Interviewer: The target is Protein ApaG from Hyphomicrobiales: METAVTHGIEVRAEAFFLEERSNPDEDEFVWSYHIEIINHGSHPVRLVSRHWTITNADGASEIVEGSGVVGKQPLLESGGQFEYSSAAPLDTPSGIMVGHYMIERGAEELLQVTIPPMSLDSPYEDRAYH

The starting design is a 91-residue minibinder: MSVLDKLIERAEEATGEESRQLFNVKKVFNLLLQAARAMGDDELKKEIKSFMEKFRIMEDKSPEEIASELKEFVKNIPQLKKYEKEIKSIL

Folding the sequences together gives this model.
Amino acid sequence: METAVTHGIEVRAEAFFLEERSNPDEDEFVWSYHIEIINHGSHPVRLVSRHWTITNADGASEIVEGSGVVGKQPLLESGGQFEYSSAAPLDTPSGIMVGHYMIERGAEELLQVTIPPMSLDSPYEDRAYH
Amino acid sequence: MSVLDKLIERAEEATGEESRQLFNVKKVFNLLLQAARAMGDDELKKEIKSFMEKFRIMEDKSPEEIASELKEFVKNIPQLKKYEKEIKSIL
């Protein structure tokens, strides 16, 4: 479990390698991840968009971005939270996910809220087949 | 479709407390399959997958019910005893 706090908004991130959704013989590696977002501030905030930079073991990066998360732009009251899970595929047996949310506070503030980096590790990253 | 696929779909559709609970259940099932693979124990792997099929058929079970039954399953398998503490901490 990794955590970061930006503008009084806490993000908790965790990932694990999904063996049964992966196919190493075809360079298909899948992680499951869970995000929890907690508003420690005194004012409501709304999650507007997400931005992920996903870097594989070869150093190749892909940007994944879009409106909301899991089809929602949740409104978090003071002390409120939102949790979701999703999946991240890679073509290498390891990598890293970094990112941020854009979060609206009131009508006129747009905040960049850090997502803590997630190391994507698997049993296959150093495997030798002799 | 893998035995885990229905649990994954349910976990990705869930939000709030249920999202965390189903993520943790999925994490434990994945851990058990990895452990059986590392042991080279194909009979244990079959037993884990058979247990998982019960939850795929019974999609209406709460995350708490799944976690409780999963803890009992692990408790009753000697080869999994060294994982029991980790599994309880996840669930």
């Amino acid at each position: 479990m990794e955590t970061a706090v930006t503008h009084g908004i806490e993000v908790r991130a965790e990932a694990f390698f999904l063996e049964e959704r992966s196919n190493p013989d075809e360079d298909e590696f899948v992680w499951s991840y869970h995000i929890e977002i907690i508003n420690h501030g005194s004012h409501p905030v709304r999650l507007v968009s997400r931005h992920w930079t996903i870097t594989n073991a070869d150093g190749a990066s892909e940007i994944v971005e879009g409106s909301g998360v899991v089809g929602k732009q949740p409104l978090l009251e003071s002390g409120g939270q939102f949790e979701y899970s999703s999946a991240a595929p890679l073509d290498t047996p390891s990598g890293i996910m970094v990112g941020h949310y854009m979060i609206e506070r009131g009508a006129e503030e747009l905040l960049q809220v850090t997502i803590p980096p997630m190391s994507l590790d698997s049993p296959y990253e150093d495997r030798a087949y002799h | 479709m893998s035995v885990l696929d229905k649990l994954i779909e349910r976990a990705e559709e869930a939000t709030g407390e249920e999202s965390r609970q189903l993520f943790n259940v999925k994490k434990v099932f994945n851990l058990l399959l990895q452990a059986a693979r590392a042991m080279g124990d194909d009979e244990l792997k079959k037993e884990i997958k058979s247990f998982m099929e019960k939850f795929r058929i019974m999609e209406d079970k709460s995350p708490e019910e799944i976690a409780s039954e999963l803890k009992e399953f692990v408790k009753n398998i000697p080869q999994l005893k060294k994982y029991e503490k980790e599994i309880k901490s996840i669930l």

Designer: Every structure and binding outcome discussed here is computed, and none is measured.

Interviewer: Does S19A in the binder make its association with the target less stable?

Designer: No, predicted stability is about the same. S19, in binder helix 2, hydrogen bonds to target H34 and rests against target E83. Alanine lacks the hydroxyl and only grazes that patch. Elsewhere, binder A11 loses a backbone hydrogen bond to target S85, while binder R20 gains a salt bridge to target E83. These changes may offset each other. The starting design remains the current lead.

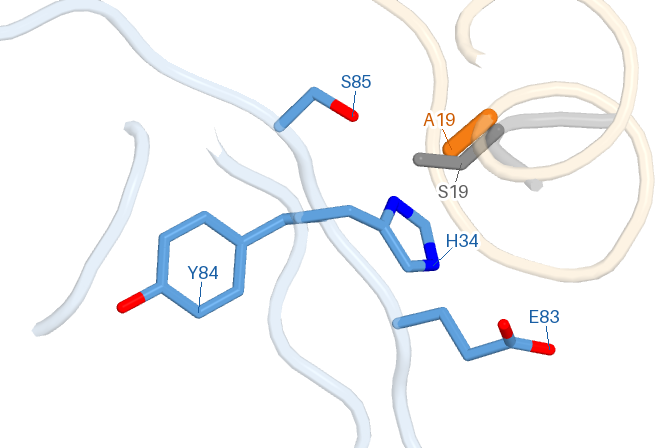
S19A is shown beside target H34, E83, Y84 and S85, with the old side chain gray, the new one orange and target residues blue. Only one of the repeated predictions is pictured each time, with dashes for its possible hydrogen bonds; a bond that most other predictions lack is treated as absent in the text.

Interviewer: Is the R20E mutant a stronger or weaker binder than the current lead?

Designer: Far weaker, the predictions say. R20, in helix 2, forms a salt bridge with target E14, and both leans on and hydrogen bonds to target H34. The mutant cannot be placed reliably on the target. Reversing the charge probably turns attraction to E14 into repulsion, so arginine stays.

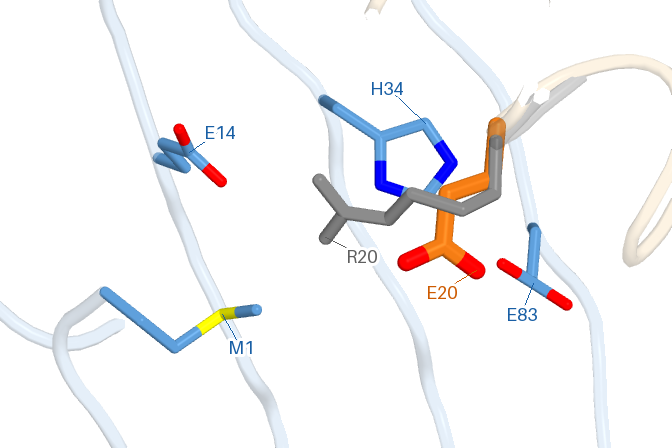
R20E is overlaid on the earlier design's pose, near target E14, H34 and E83.

Interviewer: Is the mutant combining L4M, S19A, Q34M and L70I worth pursuing for binding?

Designer: Yes, it is predicted to bind better and becomes the current lead. In helix 2, M34 keeps glutamine's contact with target E19 and also reaches target P123, whose ring suits a flexible, nonpolar partner. M4, in helix 1, lies against target E20 as leucine does. A19 again gives up the hydrogen bond to target H34, and position 70, in helix 4, has no lasting target contact either way. Binder R37 gains a hydrogen bond to target Y124, while binder A11 loses its bond to target S85. No single replacement can take the credit, and all four carry forward.

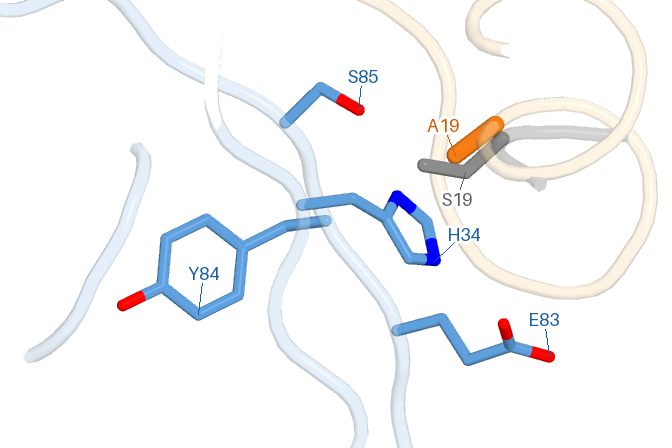
S19A is shown with target H34, E83, Y84 and S85.

Interviewer: With L33Y, is binding tightened or loosened?

Designer: Greatly loosened, by the look of the prediction. Both leucine and tyrosine at this helix 2 position sit against target E20, but in the mutant, binder K26 loses its contact with target F16. The larger ring may disturb how the helix settles on the target. Leucine is kept.

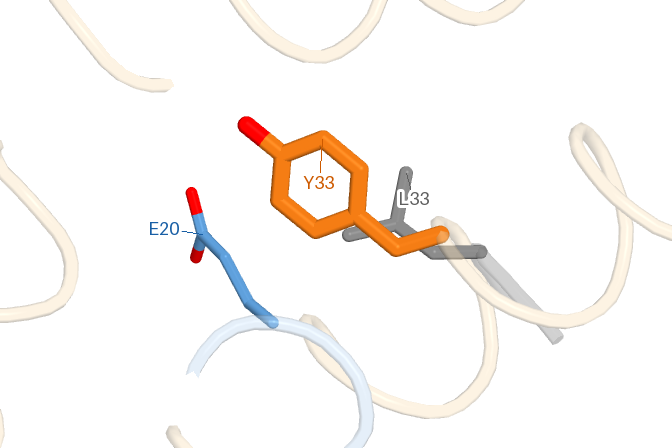
L33Y is shown next to target E20.

Interviewer: With M4H, T15E, F23G and M34F together, does the binder become less sticky toward the target?

Designer: Yes, it is expected to be much less sticky, and no dependable bound arrangement emerges. In the current lead, M4 meets target E20, the loop residue T15 meets target K72 and F82, and M34 meets target E19 and P123. F23, in helix 2, spreads across the target's strands. Glycine removes that ring and tends to destabilize helices, which makes it a suspect, but the four effects cannot be separated. None is kept.

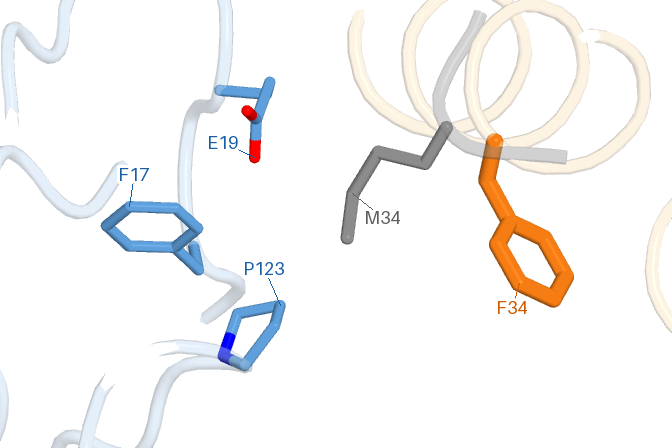
M34F is overlaid on the earlier design's pose, near target F17, E19 and P123.

Interviewer: Does F23V alone make the association less stable?

Designer: Yes, the computed association is far less stable. Binder F23 covers target E14, F16, S32, Y33 and H34, and with valine the binding geometry becomes uncertain. Valine is nonpolar too, but is probably too short to span a surface that a broad, flat ring covers well. Phenylalanine stays.

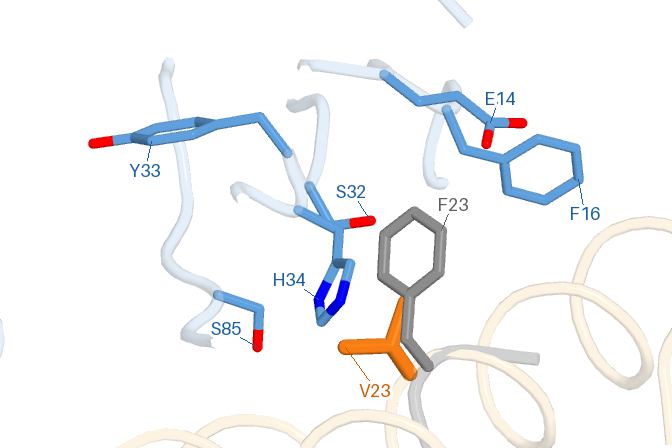
F23V is shown among target E14, F16, S32, Y33 and H34.

Interviewer: Is T15V a stronger or weaker binder than the current lead?

Designer: Much weaker in the prediction, so it is dropped. Binder T15 nestles against target K72 and F82, whereas the mutant has no trustworthy placement. Valine has nearly the same shape, with a methyl in place of the hydroxyl. That suggests the hydroxyl matters, although the contacts do not show why.

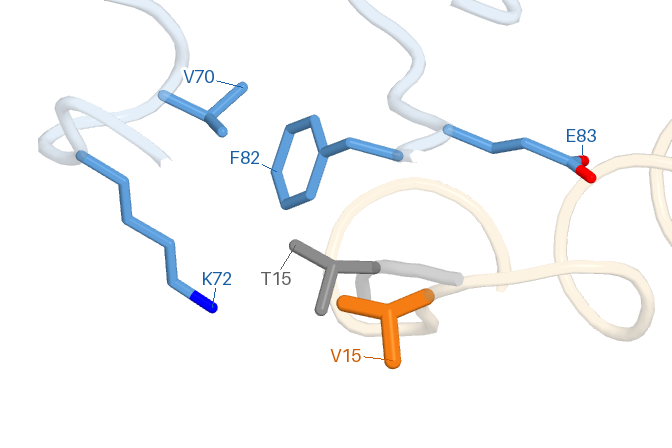
T15V is shown with target V70, K72, F82 and E83.

Interviewer: Is D5R worth pursuing for binding?

Designer: No, it is predicted to bind far worse. D5, in helix 1, makes a salt bridge with target R21, and the mutant yields no convincing complex. Arginine would bring a positive charge up to another positive charge, a likely reason for the loss. Aspartate is retained.

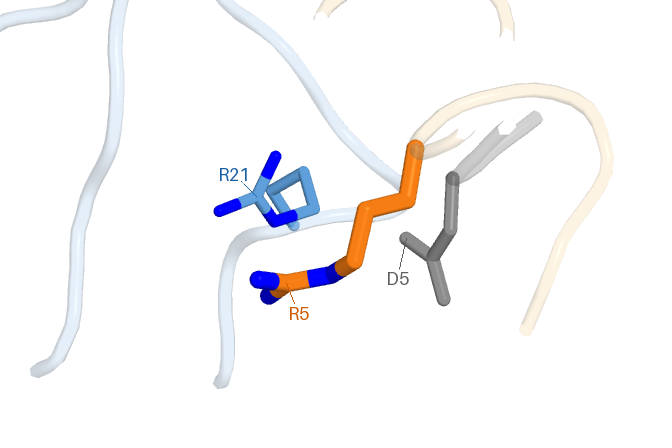
D5R is overlaid on the earlier design's pose, beside target R21.

Interviewer: Does T15K tighten or loosen binding?

Designer: It loosens modelled binding sharply. Lysine still touches target K72, but puts like charges close together and lacks threonine's contact with target F82. Next door, binder G16 loses its backbone hydrogen bond to target E83. Binder M4 and K26 also come away from target E20 and F16, respectively, although binder R20 gains a salt bridge to target E36. Repulsion may contribute, but neutral valine also fares badly, so this loop seems to prefer threonine's small, polar side chain. T15 stays.

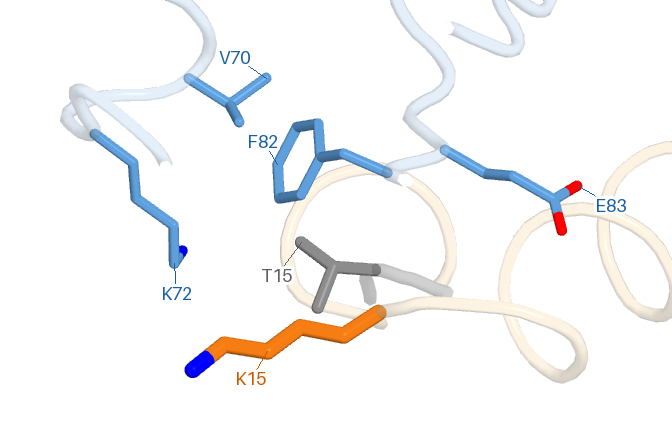
T15K is shown with target V70, K72, F82 and E83.

Interviewer: With N30A, does the binder become less sticky?

Designer: Yes, far less sticky, according to the prediction. N30, in helix 2, lies against target F16 and L18 and hydrogen bonds to the backbone of target F17 and E19. With alanine, the binder's placement is unresolved. A methyl group cannot make those bonds, so the amide probably helps hold the helix in position. Asparagine is kept.

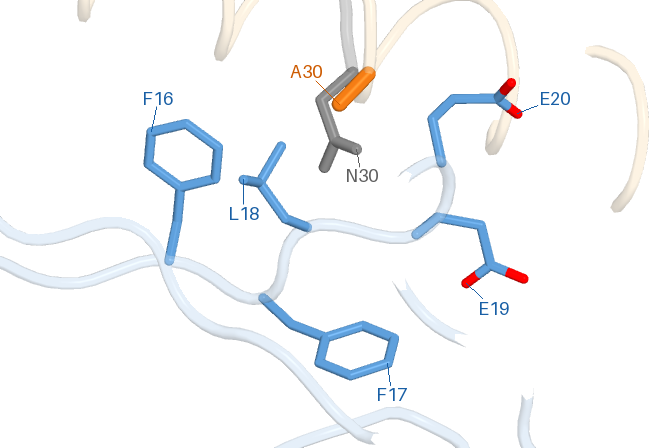
N30A is overlaid on the earlier design's pose, near target F16, F17, L18 and E19.

Interviewer: Does K26I make the association less stable?

Designer: No, it is predicted to become more stable. K26, in helix 2, contacts target F16 and L18 and hydrogen bonds to target S32. Isoleucine keeps only the F16 contact, so the contacts alone do not explain the gain. A compact nonpolar side chain may suit that aromatic ring while avoiding the cost of partly burying a charge. K26I joins the earlier replacements in the current lead.

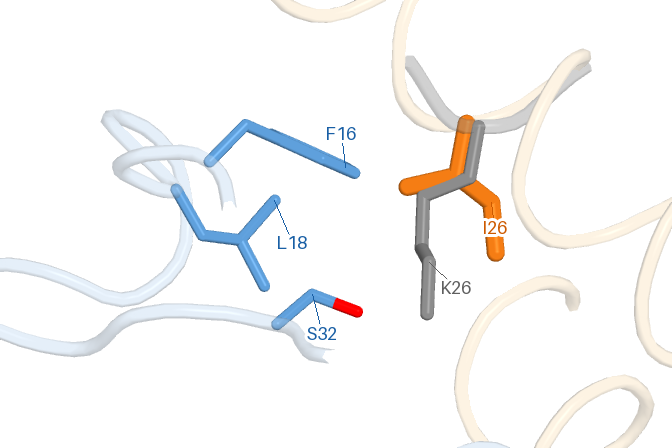
K26I is shown with target F16, L18 and S32.

Interviewer: On this background, is L33Y a stronger or weaker binder than the current lead?

Designer: Weaker, as modelled. Leucine rests on target E20, while tyrosine now meets target E19 instead. Tyrosine loses on both backgrounds, which suggests that the smaller aliphatic side chain fits this spot better. L33 remains.

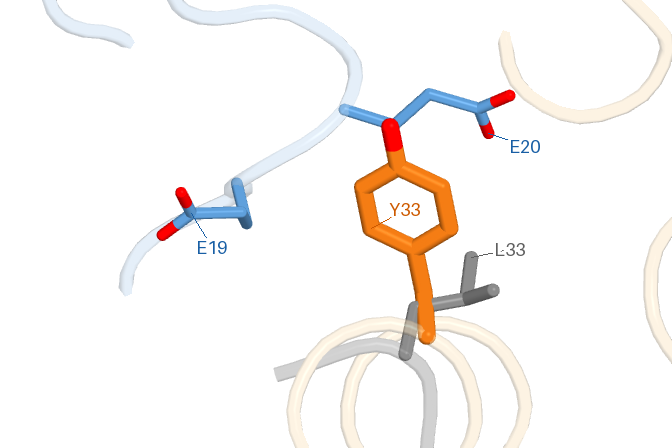
L33Y is shown beside target E19 and E20.

Interviewer: Is the mutant with D5I, E17N, I26M and K49R worth pursuing?

Designer: No, its predicted binding is far worse, and it is set aside. I5 only skims target R21, losing aspartate's salt bridge. Position 17, in helix 2, stays marginal to target E83, and M26 keeps the contact with target F16. In helix 3, R49 turns a glancing contact with target E20 into a salt bridge. Harm from losing D5 would agree with the D5R result, but it is not isolated here.

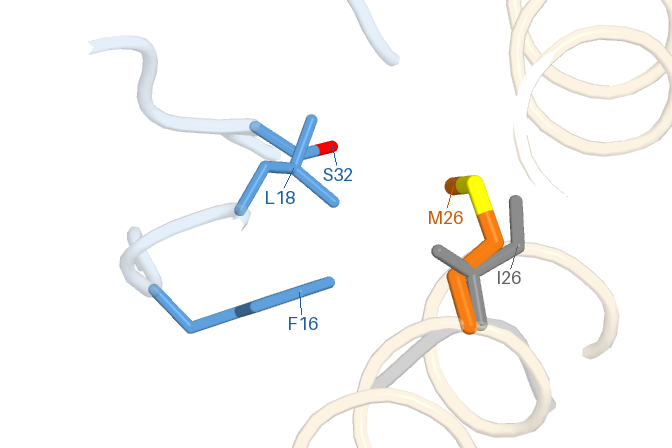
I26M is shown with target F16, L18 and S32.

Interviewer: With N30A, M34Q, K45R and M58D, is binding tightened or loosened?

Designer: Loosened, going by the prediction. A30 loses the hydrogen bonds to the target backbone, and Q34 only brushes target E19 and P123, where methionine sits closely. Positions 45, in helix 3, and 58, in a loop, make no sustained target contact before or after. The thinner contacts at 30 and 34 are a plausible cause, and the current lead is unchanged.

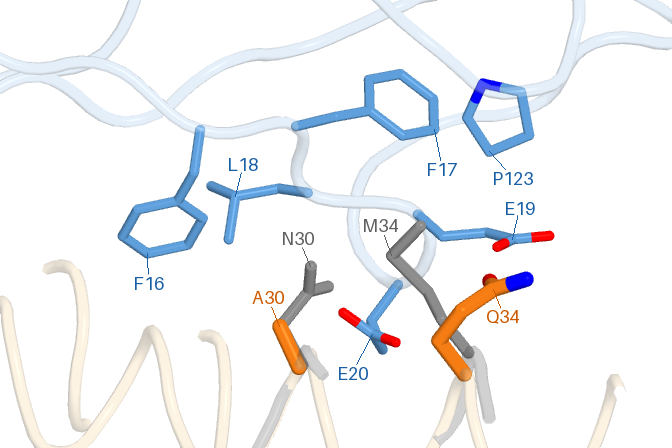
N30A and M34Q are shown with target F16, F17, L18, E19, E20 and P123.

Interviewer: Do E17H, K27E, N30R and M34Y together make the binder less sticky?

Designer: Yes, it is computed to be much less sticky, with no reliable bound structure. Binder E17 hardly engages target E83, but K27, also in helix 2, pairs with target E14 and lies against target F16. Glutamate at 27 would probably repel E14. Arginine at 30 removes the amide that bonds to the target backbone, and tyrosine at 34 puts a rigid ring where methionine meets target E19 and P123. Any of these could contribute, and none carries forward.

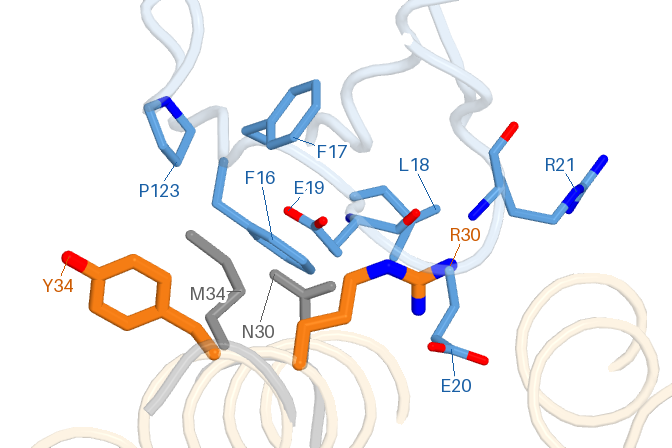
N30R and M34Y are overlaid on the earlier design's pose, near target F16 through R21 and P123.

Interviewer: Does V28A make the association less stable?

Designer: No, expected stability is about the same. Although position 28 belongs to helix 2, neither valine nor alanine there keeps contact with the target, which probably explains the tolerance. The current lead retains valine.

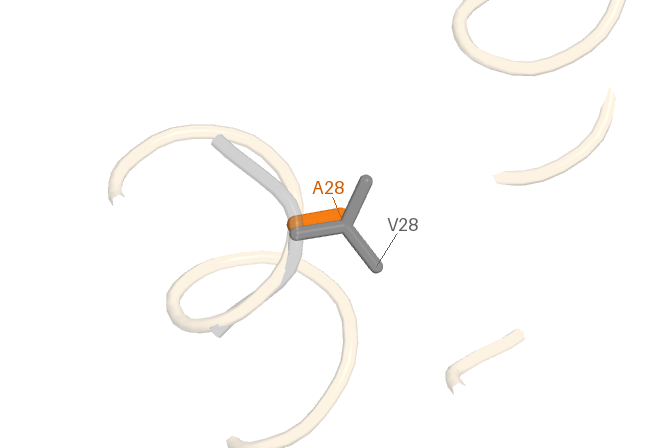
V28A is shown with no target residue close enough to draw.

Interviewer: Is the mutant with A14L, V25I, I26Q and K61A a stronger or weaker binder?

Designer: Far weaker in the prediction, so it is not adopted. Q26 keeps the contact with target F16 and adds a hydrogen bond to target S32. Loop positions 14 and 61 and helix 2 position 25 have no persistent target contact in either design. Binder M4 moves from target E20 to L18 and R21, and binder D5 gains packing against target R21. The contacts do not clearly explain so large a loss. A polar residue at 26 may be costly, or the other replacements may alter the binder's own packing.

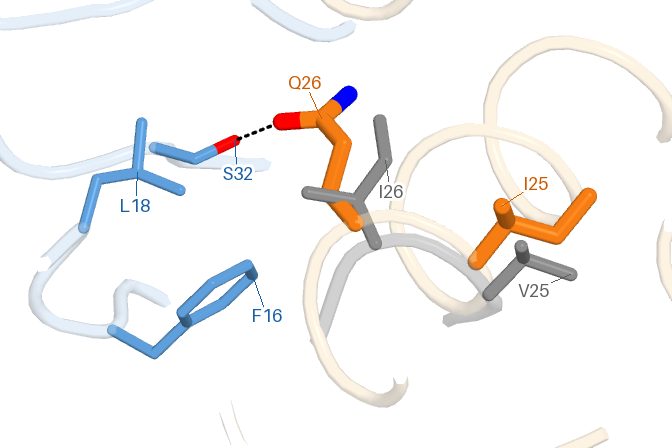
I26Q and V25I are shown with target F16, L18 and S32.

Interviewer: Is the mutant with D5E, E12G, R20A and K49G worth pursuing for binding?

Designer: No, it is predicted to bind far worse and is discarded. E5 keeps the negative charge yet loses the salt bridge to target R21. In helix 1, G12 gives up glutamate's contact with target S86 and only grazes target V70 and S85. A20 still meets target H34 but cannot pair with target E14 and E83, and G49 loses a faint contact with target E20. Lost salt bridges and two helix-weakening glycines could all play a part.

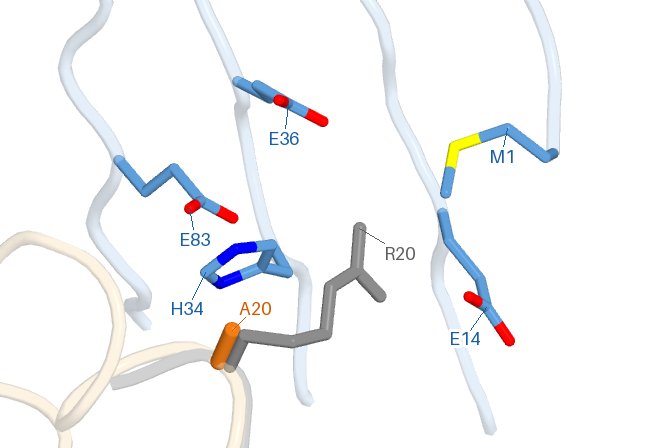
R20A is shown with target E14, H34, E36 and E83.

Interviewer: Which design comes out best overall?

Designer: The one carrying L4M, S19A, K26I, Q34M and L70I. It is predicted to bind far better than the starting design, and its interface is modelled with confidence.

Its sequence is: MSVMDKLIERAEEATGEEARQLFNVIKVFNLLLMAARAMGDDELKKEIKSFMEKFRIMEDKSPEEIASEIKEFVKNIPQLKKYEKEIKSIL

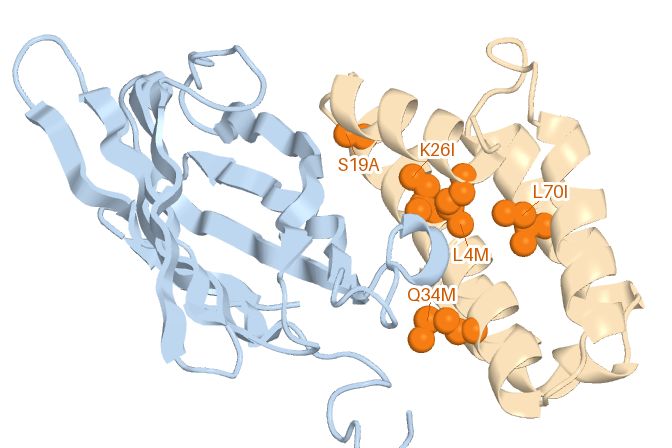
The whole final complex is shown with the target pale blue, the binder pale orange and side chains that differ from the start as orange spheres.

Interviewer: What does this target want from a binder?

Designer: The predictions favor a helix laid across the surface around target F16. On the binder, that means a broad aromatic ring at 23, isoleucine at 26 against target F16, and asparagine at 30 to bond with the backbone of target F17 and E19. Leucine is preferred to tyrosine at 33. Methionine at 34 reaches target P123, though its benefit is never isolated. In the binder's loop, threonine is favored at 15, beside the backbone bond from binder G16 to target E83.

They also favor complementary charges: binder D5 facing target R21, and binder R20 facing target E14 and E83. Binder K27 and R37 pair with target E14 and E19, respectively, though neither is tested alone. Binder positions 19 and 28 tolerate alanine.

The predictions argue against reversing the charge at 5 or 20, shrinking 23 or 30, and putting valine or lysine at 15. They also caution against judging a replacement by its hydrogen bonds alone, since the favored residue at 26 gives one up and predicted binding still improves.